# Editing a nanobody against competence protein ComEA

The starting design is a 125-residue nanobody modelled against competence protein ComEA from an Acidobacteriota bacterium. All structures and binding outcomes here come from computed models of the complex, not from measurements.

Target sequence: MAANGAQGTDEEWNQILEYLDKNYSLIPVNKGDAKQLASTLDVSAATAEAIVKYRDEHGSFTAIDDLKKVPGLDPATVDARRDRFVF

Starting nanobody: QVQLQESGGGLVQAGGSLRLSCAASGRTDNIRVVGWFRKAPGKEREFVAAIILFLDLTYYADSVKGRFAFSRDNAKNTVYLQMNSLKPEDTAVYYCVAFSPRVSSGRPPESYNYWGQGTQVTVSS

Folding the sequences together gives this model.
């Protein structure tokens, strides 16, 4: 039912959106709990907990560079996923 | 969360050119895809073109390939669709669409299509 449920939206558009969902899934750095962050960011539970602790102490992330301040979060990991973050 | 304003439509003779603009406002820094659809009287809305912004990767419907091209001005949060070699069959209302996450307090982010109001393109014989 997937392609035909899109209210006249063309198949090309839906294929692009599905491609993004599969290959560039979102990483919800402000709204995700530690489990979601570990899964979507593909990091250890300890690293995910550090992200949550950091935002609880310093406020919501507003940019990529804020994520690089999290202790234990490799800046290379942040850069590799830059196009998937949702703040 | 995202508002789109199309402009640049009008009346043009066959063989002519127009450049459509889609200016985005609101929560624009998370927009992932911008596209164009068109709706002609008596026809269903059809896909025209799309660009995945962070990949700079474009897609065009077969009917417009080679004639239409994207460009953009990131400082103005605006994408452009250059339409060349226009044909009477291109006559339609053109709608801009943006695919972007919706961020709400207390909810996981979900992505939505945000639509503009449309701009008329009329190509005379």
């Amino acid at each position: 039912m997937a392609a035909n449920g899109a209210q006249g939206t063309d198949e090309e558009w839906n294929q692009i959106l599905e491609y993004l969902d599969k290959n560039y899934s979102l990483i919800p750095v402000n709204k995700g709990d530690a489990k979601q962050l570990a899964s979507t960011l593909d990091v250890s539970a300890a690293t995910a907990e550090a992200i949550v602790k950091y935002r609880d102490e310093h406020g919501s992330f507003t940019a990529i560079d804020d994520l690089k301040k999290v202790p234990g979060l490799d800046p290379a990991t942040v850069d590799a996923r830059r196009d998937r973050f949702v703040f | 969360q995202v508002q789109l304003q199309e402009s640049g439509g009008g009346l043009v003779q066959a063989g002519g050119s127009l450049r459509l603009s889609c200016a985005a406002s609101g929560r624009t820094d998370n927009i992932r895809v911008v596209g164009w659809f068109r709706k002609a009287p008596g026809k269903e809305r059809e896909f025209v073109a799309a660009i995945i912004l962070f990949l700079d990767l474009t897609y065009y419907a077969d009917s417009v390939k080679g004639r239409f091209a994207f460009s953009r001005d990131n400082a103005k949060n605006t994408v452009y669709l250059q339409m060349n070699s226009l044909k009477p069959e291109d006559t339609a209302v053109y709608y801009c669409v943006a695919f972007s996450p919706r961020v709400s307090s207390g909810r996981p982010p979900e992505s939505y299509n945000y639509w503009g109001q449309g701009t008329q393109v009329t190509v005379s014989s």

Residues are numbered sequentially along each chain, not by an antibody scheme. The binder surrounds the target's helical Trp13 with Val33, Phe37, Phe47, Ala50, Val97, Phe99 and Asn113. Its CDR2 loop covers target Ile16, Tyr19, Leu20 and Tyr24, while CDR1 hydrogen-bonds to the backbone of that Tyr24. CDR3 reaches across to the target's loop residues Leu26, Pro28, Lys31 and Val86.

Each variant is made from, and compared with, the working design, meaning the best binder so far.

## Phe54 to Ile

Is Phe54 to Ile, in CDR2, likely to hurt the interaction?

Result: Yes, it is predicted to hurt badly. The binder's Phe54 rests against target Leu20, Tyr24 and Asp83, whereas the variant has no reliable placement. A shorter, branched side chain may be unable to span these residues as the flat ring does. Phe54 stays.

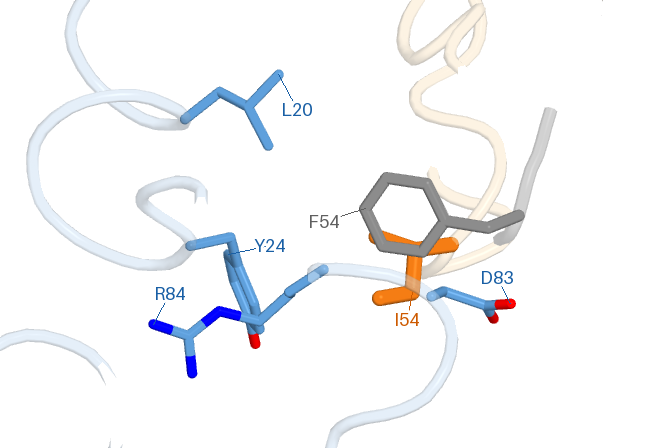
Phe54 to Ile, with the old side chain gray, the new one orange, and target Leu20, Tyr24, Asp83 and Arg84 blue. The close-ups each come from a single predicted structure, whose polar contacts are dashed; the text follows the consensus of the predictions, so the two can differ.

## Val103 to Lys

What is the expected outcome of Val103 to Lys, in CDR3?

Result: Much weaker predicted binding. Valine lies against target Lys31, but the new lysine only grazes target Leu26 and Pro28. The binder shifts, and its Pro101 and Pro109 lose their contacts with target Val86 and Pro28, respectively. Repulsion between the two lysines is a plausible cause. The edit is dropped.

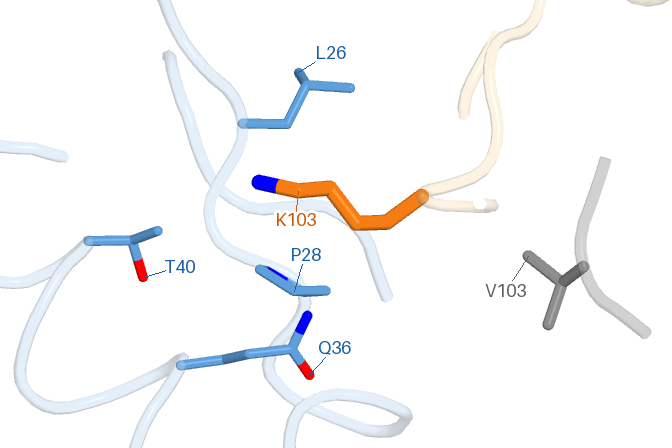
Val103 to Lys near target Leu26, Pro28, Gln36 and Thr40, with the old binder laid onto the new pose.

## Arg32 to Ala

Does Arg32 to Ala, in CDR1, weaken binding?

Result: Yes, sharply, according to the prediction. Arginine hydrogen-bonds to the backbone of target Tyr24 and leans on target Leu26. Alanine's methyl group offers neither the reach nor a hydrogen-bond donor, which may be why the modelled complex becomes uncertain. Arg32 stays.

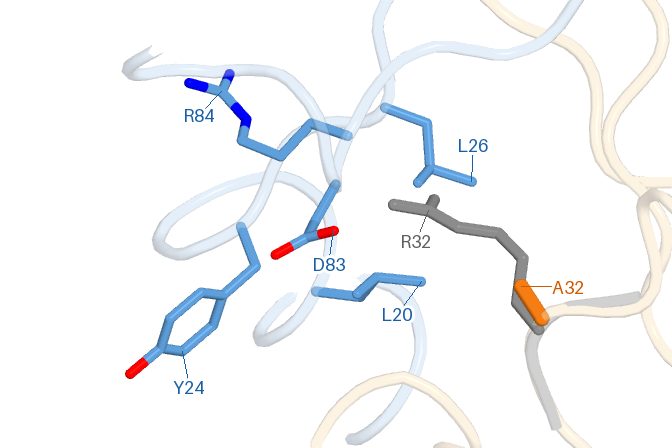
Arg32 to Ala beside target Leu20, Tyr24, Leu26, Asp83 and Arg84.

## Arg27 to Phe

Suppose CDR1 carried Arg27 to Phe. Would the nanobody become a poorer binder?

Result: No, it is predicted to be about as good as before. Arginine just brushes target Phe87, and phenylalanine makes no consistent contact with the target. The position seems too peripheral for this swap of charge for a ring to matter. The edit is not carried forward.

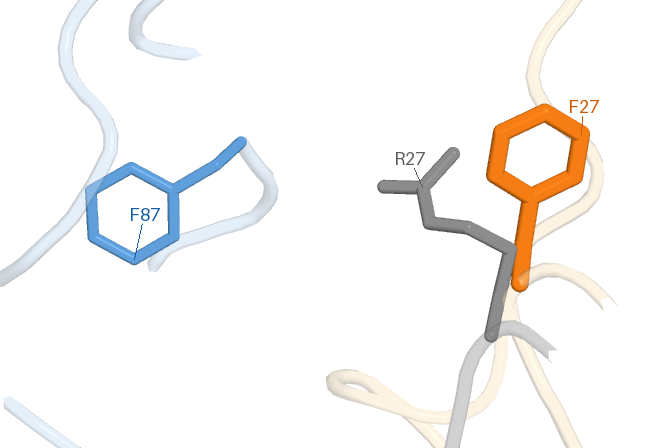
Arg27 to Phe, shown with target Phe87.

## Phe54 to Leu

Say the binder had Phe54 to Leu. Gain, loss, or no real change?

Result: A large predicted loss. The ring that meets target Leu20, Tyr24 and Asp83 is gone, and no dependable binding arrangement emerges. Since leucine and isoleucine both fare poorly, hydrophobicity alone appears insufficient, and the ring's size or flatness probably matters. Phe54 is retained.

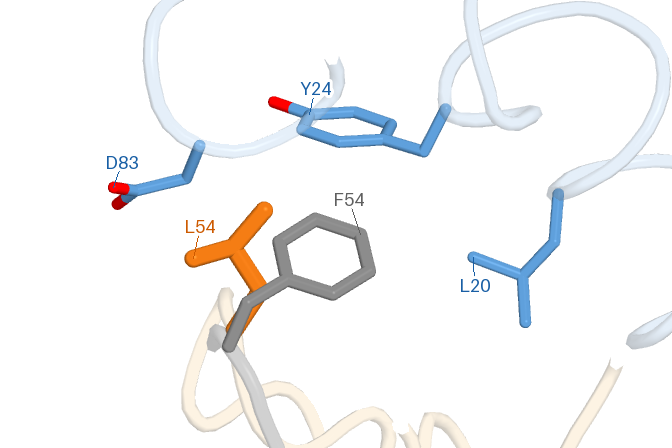
Phe54 to Leu beside target Leu20, Tyr24 and Asp83.

## Arg32 to Leu

Does Arg32 to Leu damage binding to the target?

Result: It does; computed binding suffers greatly, and the binder's position is left in doubt. Leucine could in principle supply nonpolar contact with target Leu26, but its side chain cannot replace arginine's hydrogen bond to the target's Tyr24 backbone. The edit is discarded.

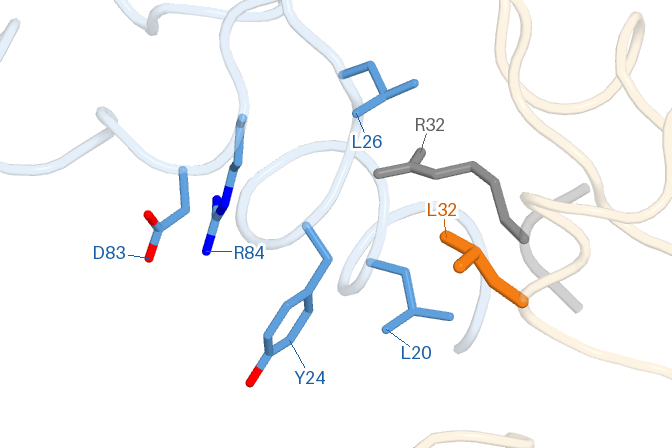
Arg32 to Leu among target Leu20, Tyr24, Leu26, Asp83 and Arg84.

## Arg32 to Tyr

Is Arg32 to Tyr likely to hurt the interaction?

Result: Yes, the prediction is far worse, with no convincing fit to the target. Tyrosine is large and can donate a hydrogen bond, but it is rigid and neutral. Taken with alanine and leucine, this suggests that the site by target Tyr24 and Leu26 suits arginine's flexible reach and positive charge. Arg32 stays.

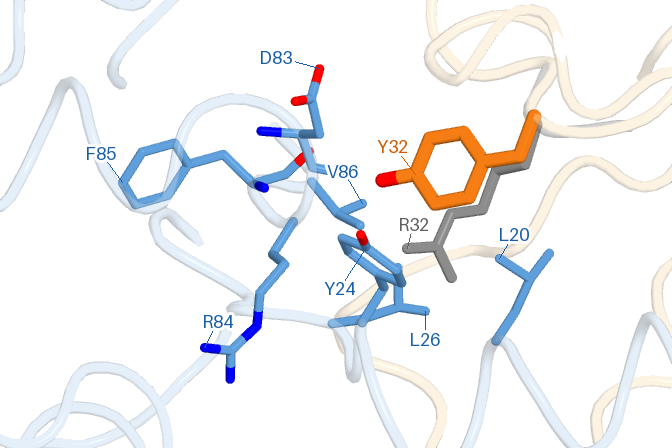
Arg32 to Tyr, laid onto the earlier design's pose, near target residues including Tyr24, Leu26 and Asp83.

## Tyr59 to Asn

What is the expected outcome of Tyr59 to Asn, in CDR2?

Result: Greatly diminished binding in the model. Tyrosine covers target Ile16, while the variant cannot be placed with confidence. Small, polar asparagine is probably a poor partner for that hydrophobic helix residue. The working design is unchanged.

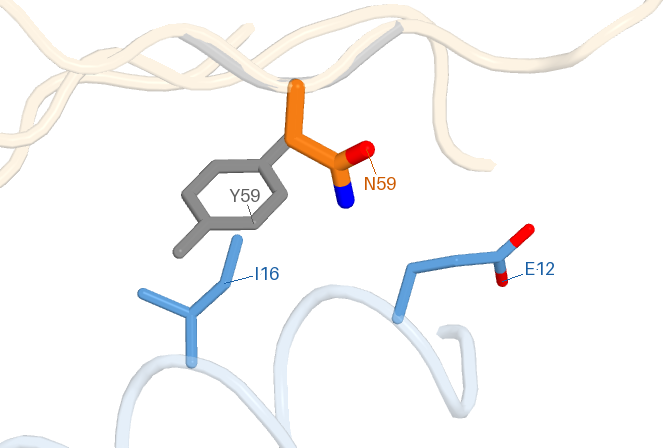
Tyr59 to Asn, laid onto the earlier design's pose, with target Glu12 and Ile16.

## Ser111 to Gln

Does Ser111 to Gln, in CDR3, weaken binding?

Result: Yes, predicted binding falls steeply. Serine only skims target Leu26, yet glutamine leaves the whole docking uncertain. So slight a contact does not explain the loss, though a longer side chain might disturb the loop's shape. Ser111 stays.

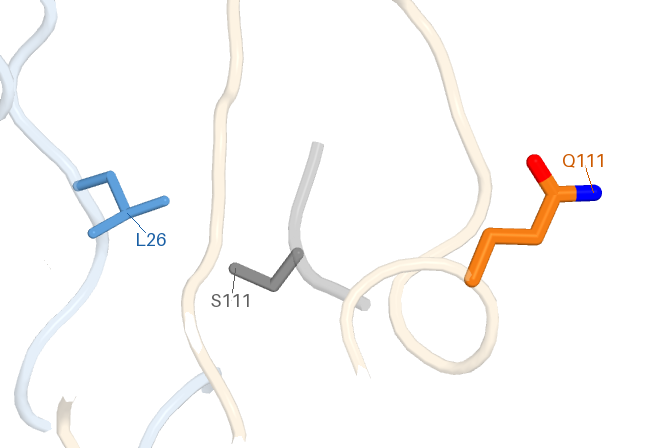
Ser111 to Gln, laid onto the earlier design's pose, with target Leu26.

## Tyr59 to Ala

Suppose Tyr59 to Ala were present. Would this be a poorer binder?

Result: Yes, a far poorer one is predicted. The ring over target Ile16 is removed, and again no trustworthy complex forms. Polar and nonpolar replacements both fall short, which points to a need for tyrosine's broad surface. Tyr59 is kept.

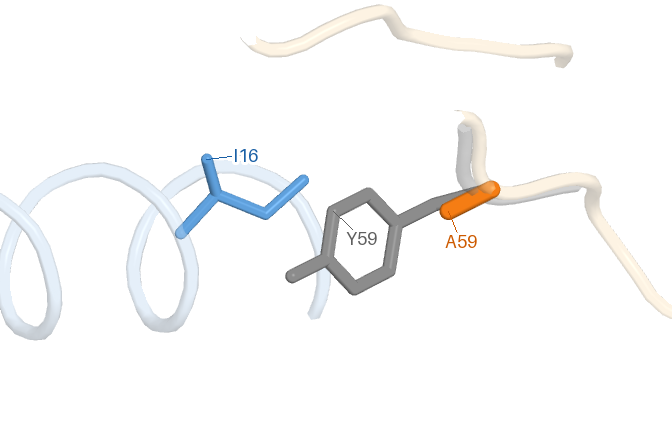
Tyr59 to Ala, laid onto the earlier design's pose, with target Ile16.

## Ser104 to Met

Say CDR3 had Ser104 to Met. Gain, loss, or no real change?

Result: A predicted loss. Serine lightly touches target Lys31, and methionine finds no lasting partner. The binder's Val103 gains contact with target Pro28, but its Pro109 loses that residue and its Pro101 loses target Val86. The extra bulk may rearrange CDR3 unfavorably. The edit is dropped.

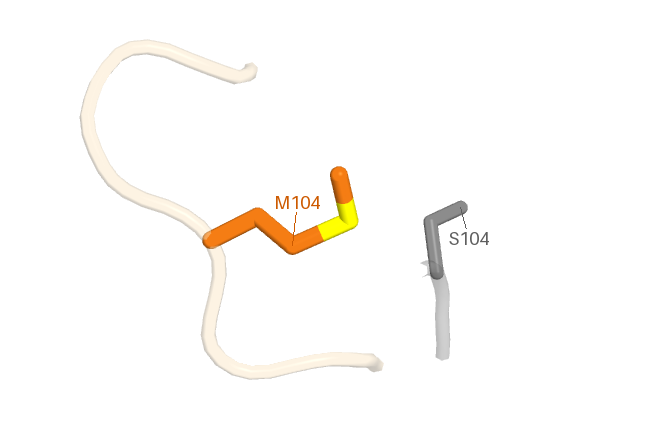
Ser104 to Met, with the old binder laid onto the new pose and no target residue near enough to draw.

## Leu55 to Ala

Does Leu55 to Ala, in CDR2, damage binding?

Result: It does; modelled binding suffers severely. Leucine sits against target Tyr24, and with alanine the binder has no well-defined placement. Trimming the side chain probably removes useful nonpolar cover from that aromatic ring. Leu55 stays.

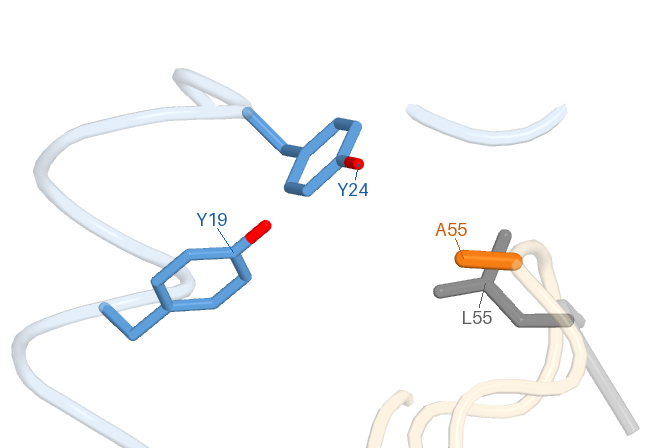
Leu55 to Ala beside target Tyr19 and Tyr24.

## Ile52 to Leu

Is Ile52 to Leu, in CDR2, likely to hurt the interaction?

Result: Yes, it is expected to hurt a great deal. Isoleucine nestles among target Ile16, Tyr19 and Leu20, whereas the variant yields no credible pose. The two side chains have the same size but branch differently, so this patch appears sensitive to shape. The starting design remains the working design.

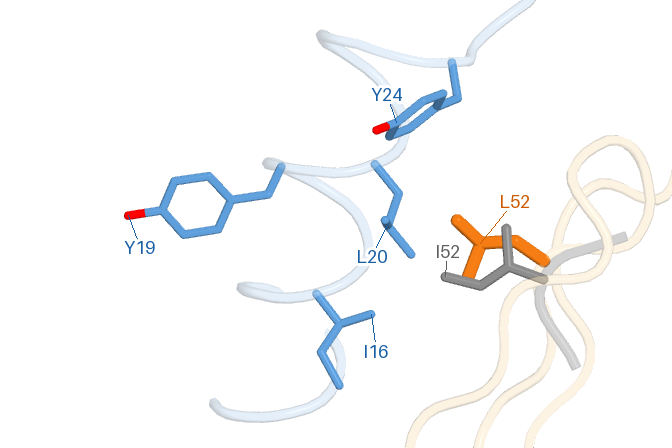
Ile52 to Leu among target Ile16, Tyr19, Leu20 and Tyr24.

## Phe99 to His

What is the expected outcome of Phe99 to His, in CDR3?

Result: Improved predicted binding. Phenylalanine contacts target Trp13, Leu17 and Leu20, and histidine keeps the first two. The hydrogen bond from binder Asn113 to target Trp13 also disappears, so the contacts alone do not explain the gain. A smaller, more polar ring may fit more comfortably beside the tryptophan. His99 enters the working design.

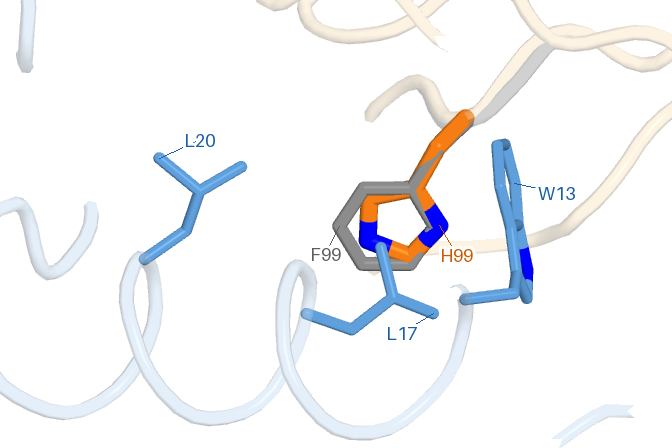
Phe99 to His beside target Trp13, Leu17 and Leu20.

## Arg107 to Leu

Does Arg107 to Leu, in CDR3, weaken binding?

Result: No, predicted binding looks about the same. Arginine hardly reaches target Lys31, while leucine settles against it. Removing a like charge and adding contact might seem helpful, but neither brings a clear benefit here. The working design keeps Arg107, along with His99.

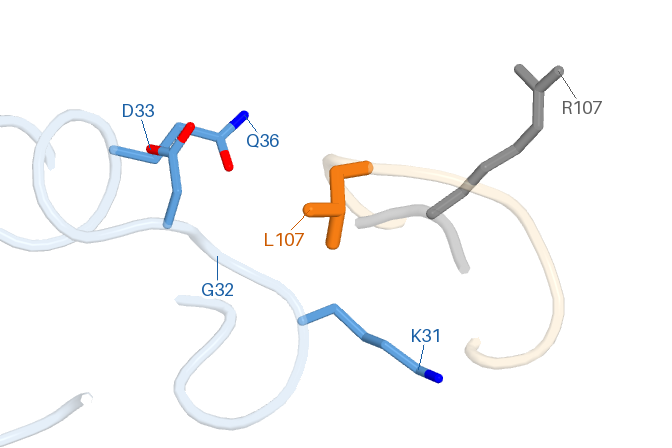
Arg107 to Leu near target Lys31, Gly32, Asp33 and Gln36.

## Pro109 to Val

Suppose CDR3 carried Pro109 to Val. Would the nanobody become a poorer binder?

Result: No, a better one is predicted. In the working design, proline contacts target Pro28, Lys31 and Val86. Valine preserves these contacts, and binder Ser104 gains a backbone hydrogen bond to target Lys31. Releasing proline's backbone constraint may let the loop adjust while keeping a compact hydrophobic group in place. Val109 joins His99 in the working design.

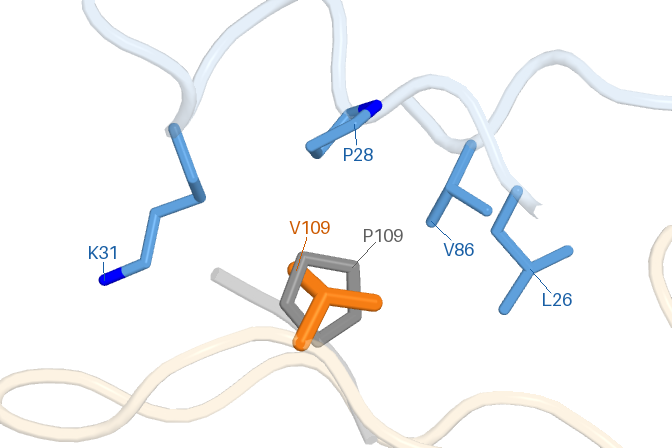
Pro109 to Val among target Leu26, Pro28, Lys31 and Val86.

## Val33 to Met

Say CDR1 had Val33 to Met. Gain, loss, or no real change?

Result: A large computed loss. Valine fits against target Trp13 and Ile16, and methionine touches both and also reaches target Leu17. The added contact does not account for the outcome; the longer, more flexible chain may crowd an already filled site. Val33 stays.

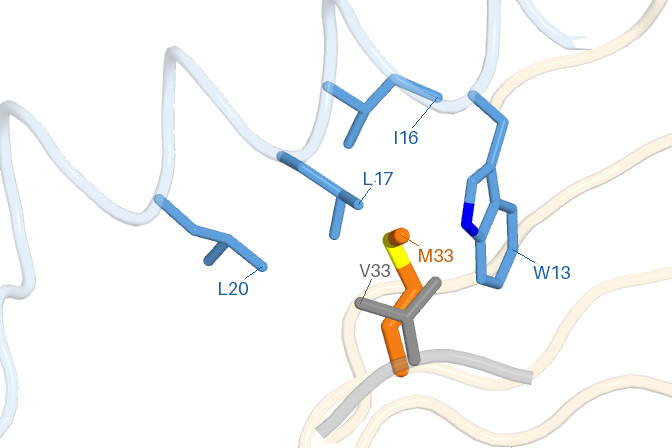
Val33 to Met beside target Trp13, Ile16, Leu17 and Leu20.

## Which design comes out best?

The best design carries Phe99 to His and Pro109 to Val. It is predicted to bind far better than the start, with a confidently modelled interface.

Final sequence: QVQLQESGGGLVQAGGSLRLSCAASGRTDNIRVVGWFRKAPGKEREFVAAIILFLDLTYYADSVKGRFAFSRDNAKNTVYLQMNSLKPEDTAVYYCVAHSPRVSSGRPVESYNYWGQGTQVTVSS

In this complex, binder Asn113 again hydrogen-bonds to target Trp13. Binder Arg32 bonds to the backbones of target Tyr24 and Asp83, and binder Arg45 forms a salt bridge with target Asp10.

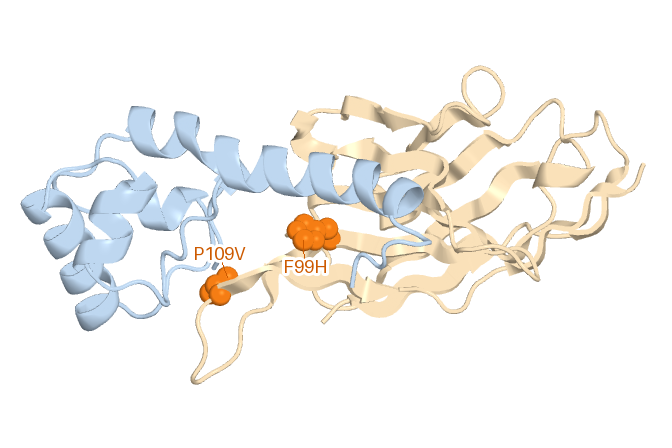
The final complex, with the target pale blue, the binder pale orange, and the edited side chains His99 and Val109 as orange spheres.

## What does this target want from a binder?

The predictions favor a close, mostly hydrophobic fit over the target helix bearing Trp13, Ile16 and Leu20. On the binder, that means compact, beta-branched Val33 and Ile52, aromatic rings at 54 and 59, and histidine over phenylalanine at 99. Target Tyr24 is best served by nonpolar cover from binder Leu55 and a hydrogen bond to its backbone from binder Arg32.

Against the target's loops, the models prefer valines at binder positions 103 and 109 and small serines at 104 and 111. Binder positions 27 and 107 each tolerate the hydrophobic replacement tried, without clear gain.

The predictions argue against replacing the binder's Arg32, shrinking its CDR2 contact residues, moving the branch at 52, placing lysine at 103 near target Lys31, or lengthening the side chains at 33, 104 and 111.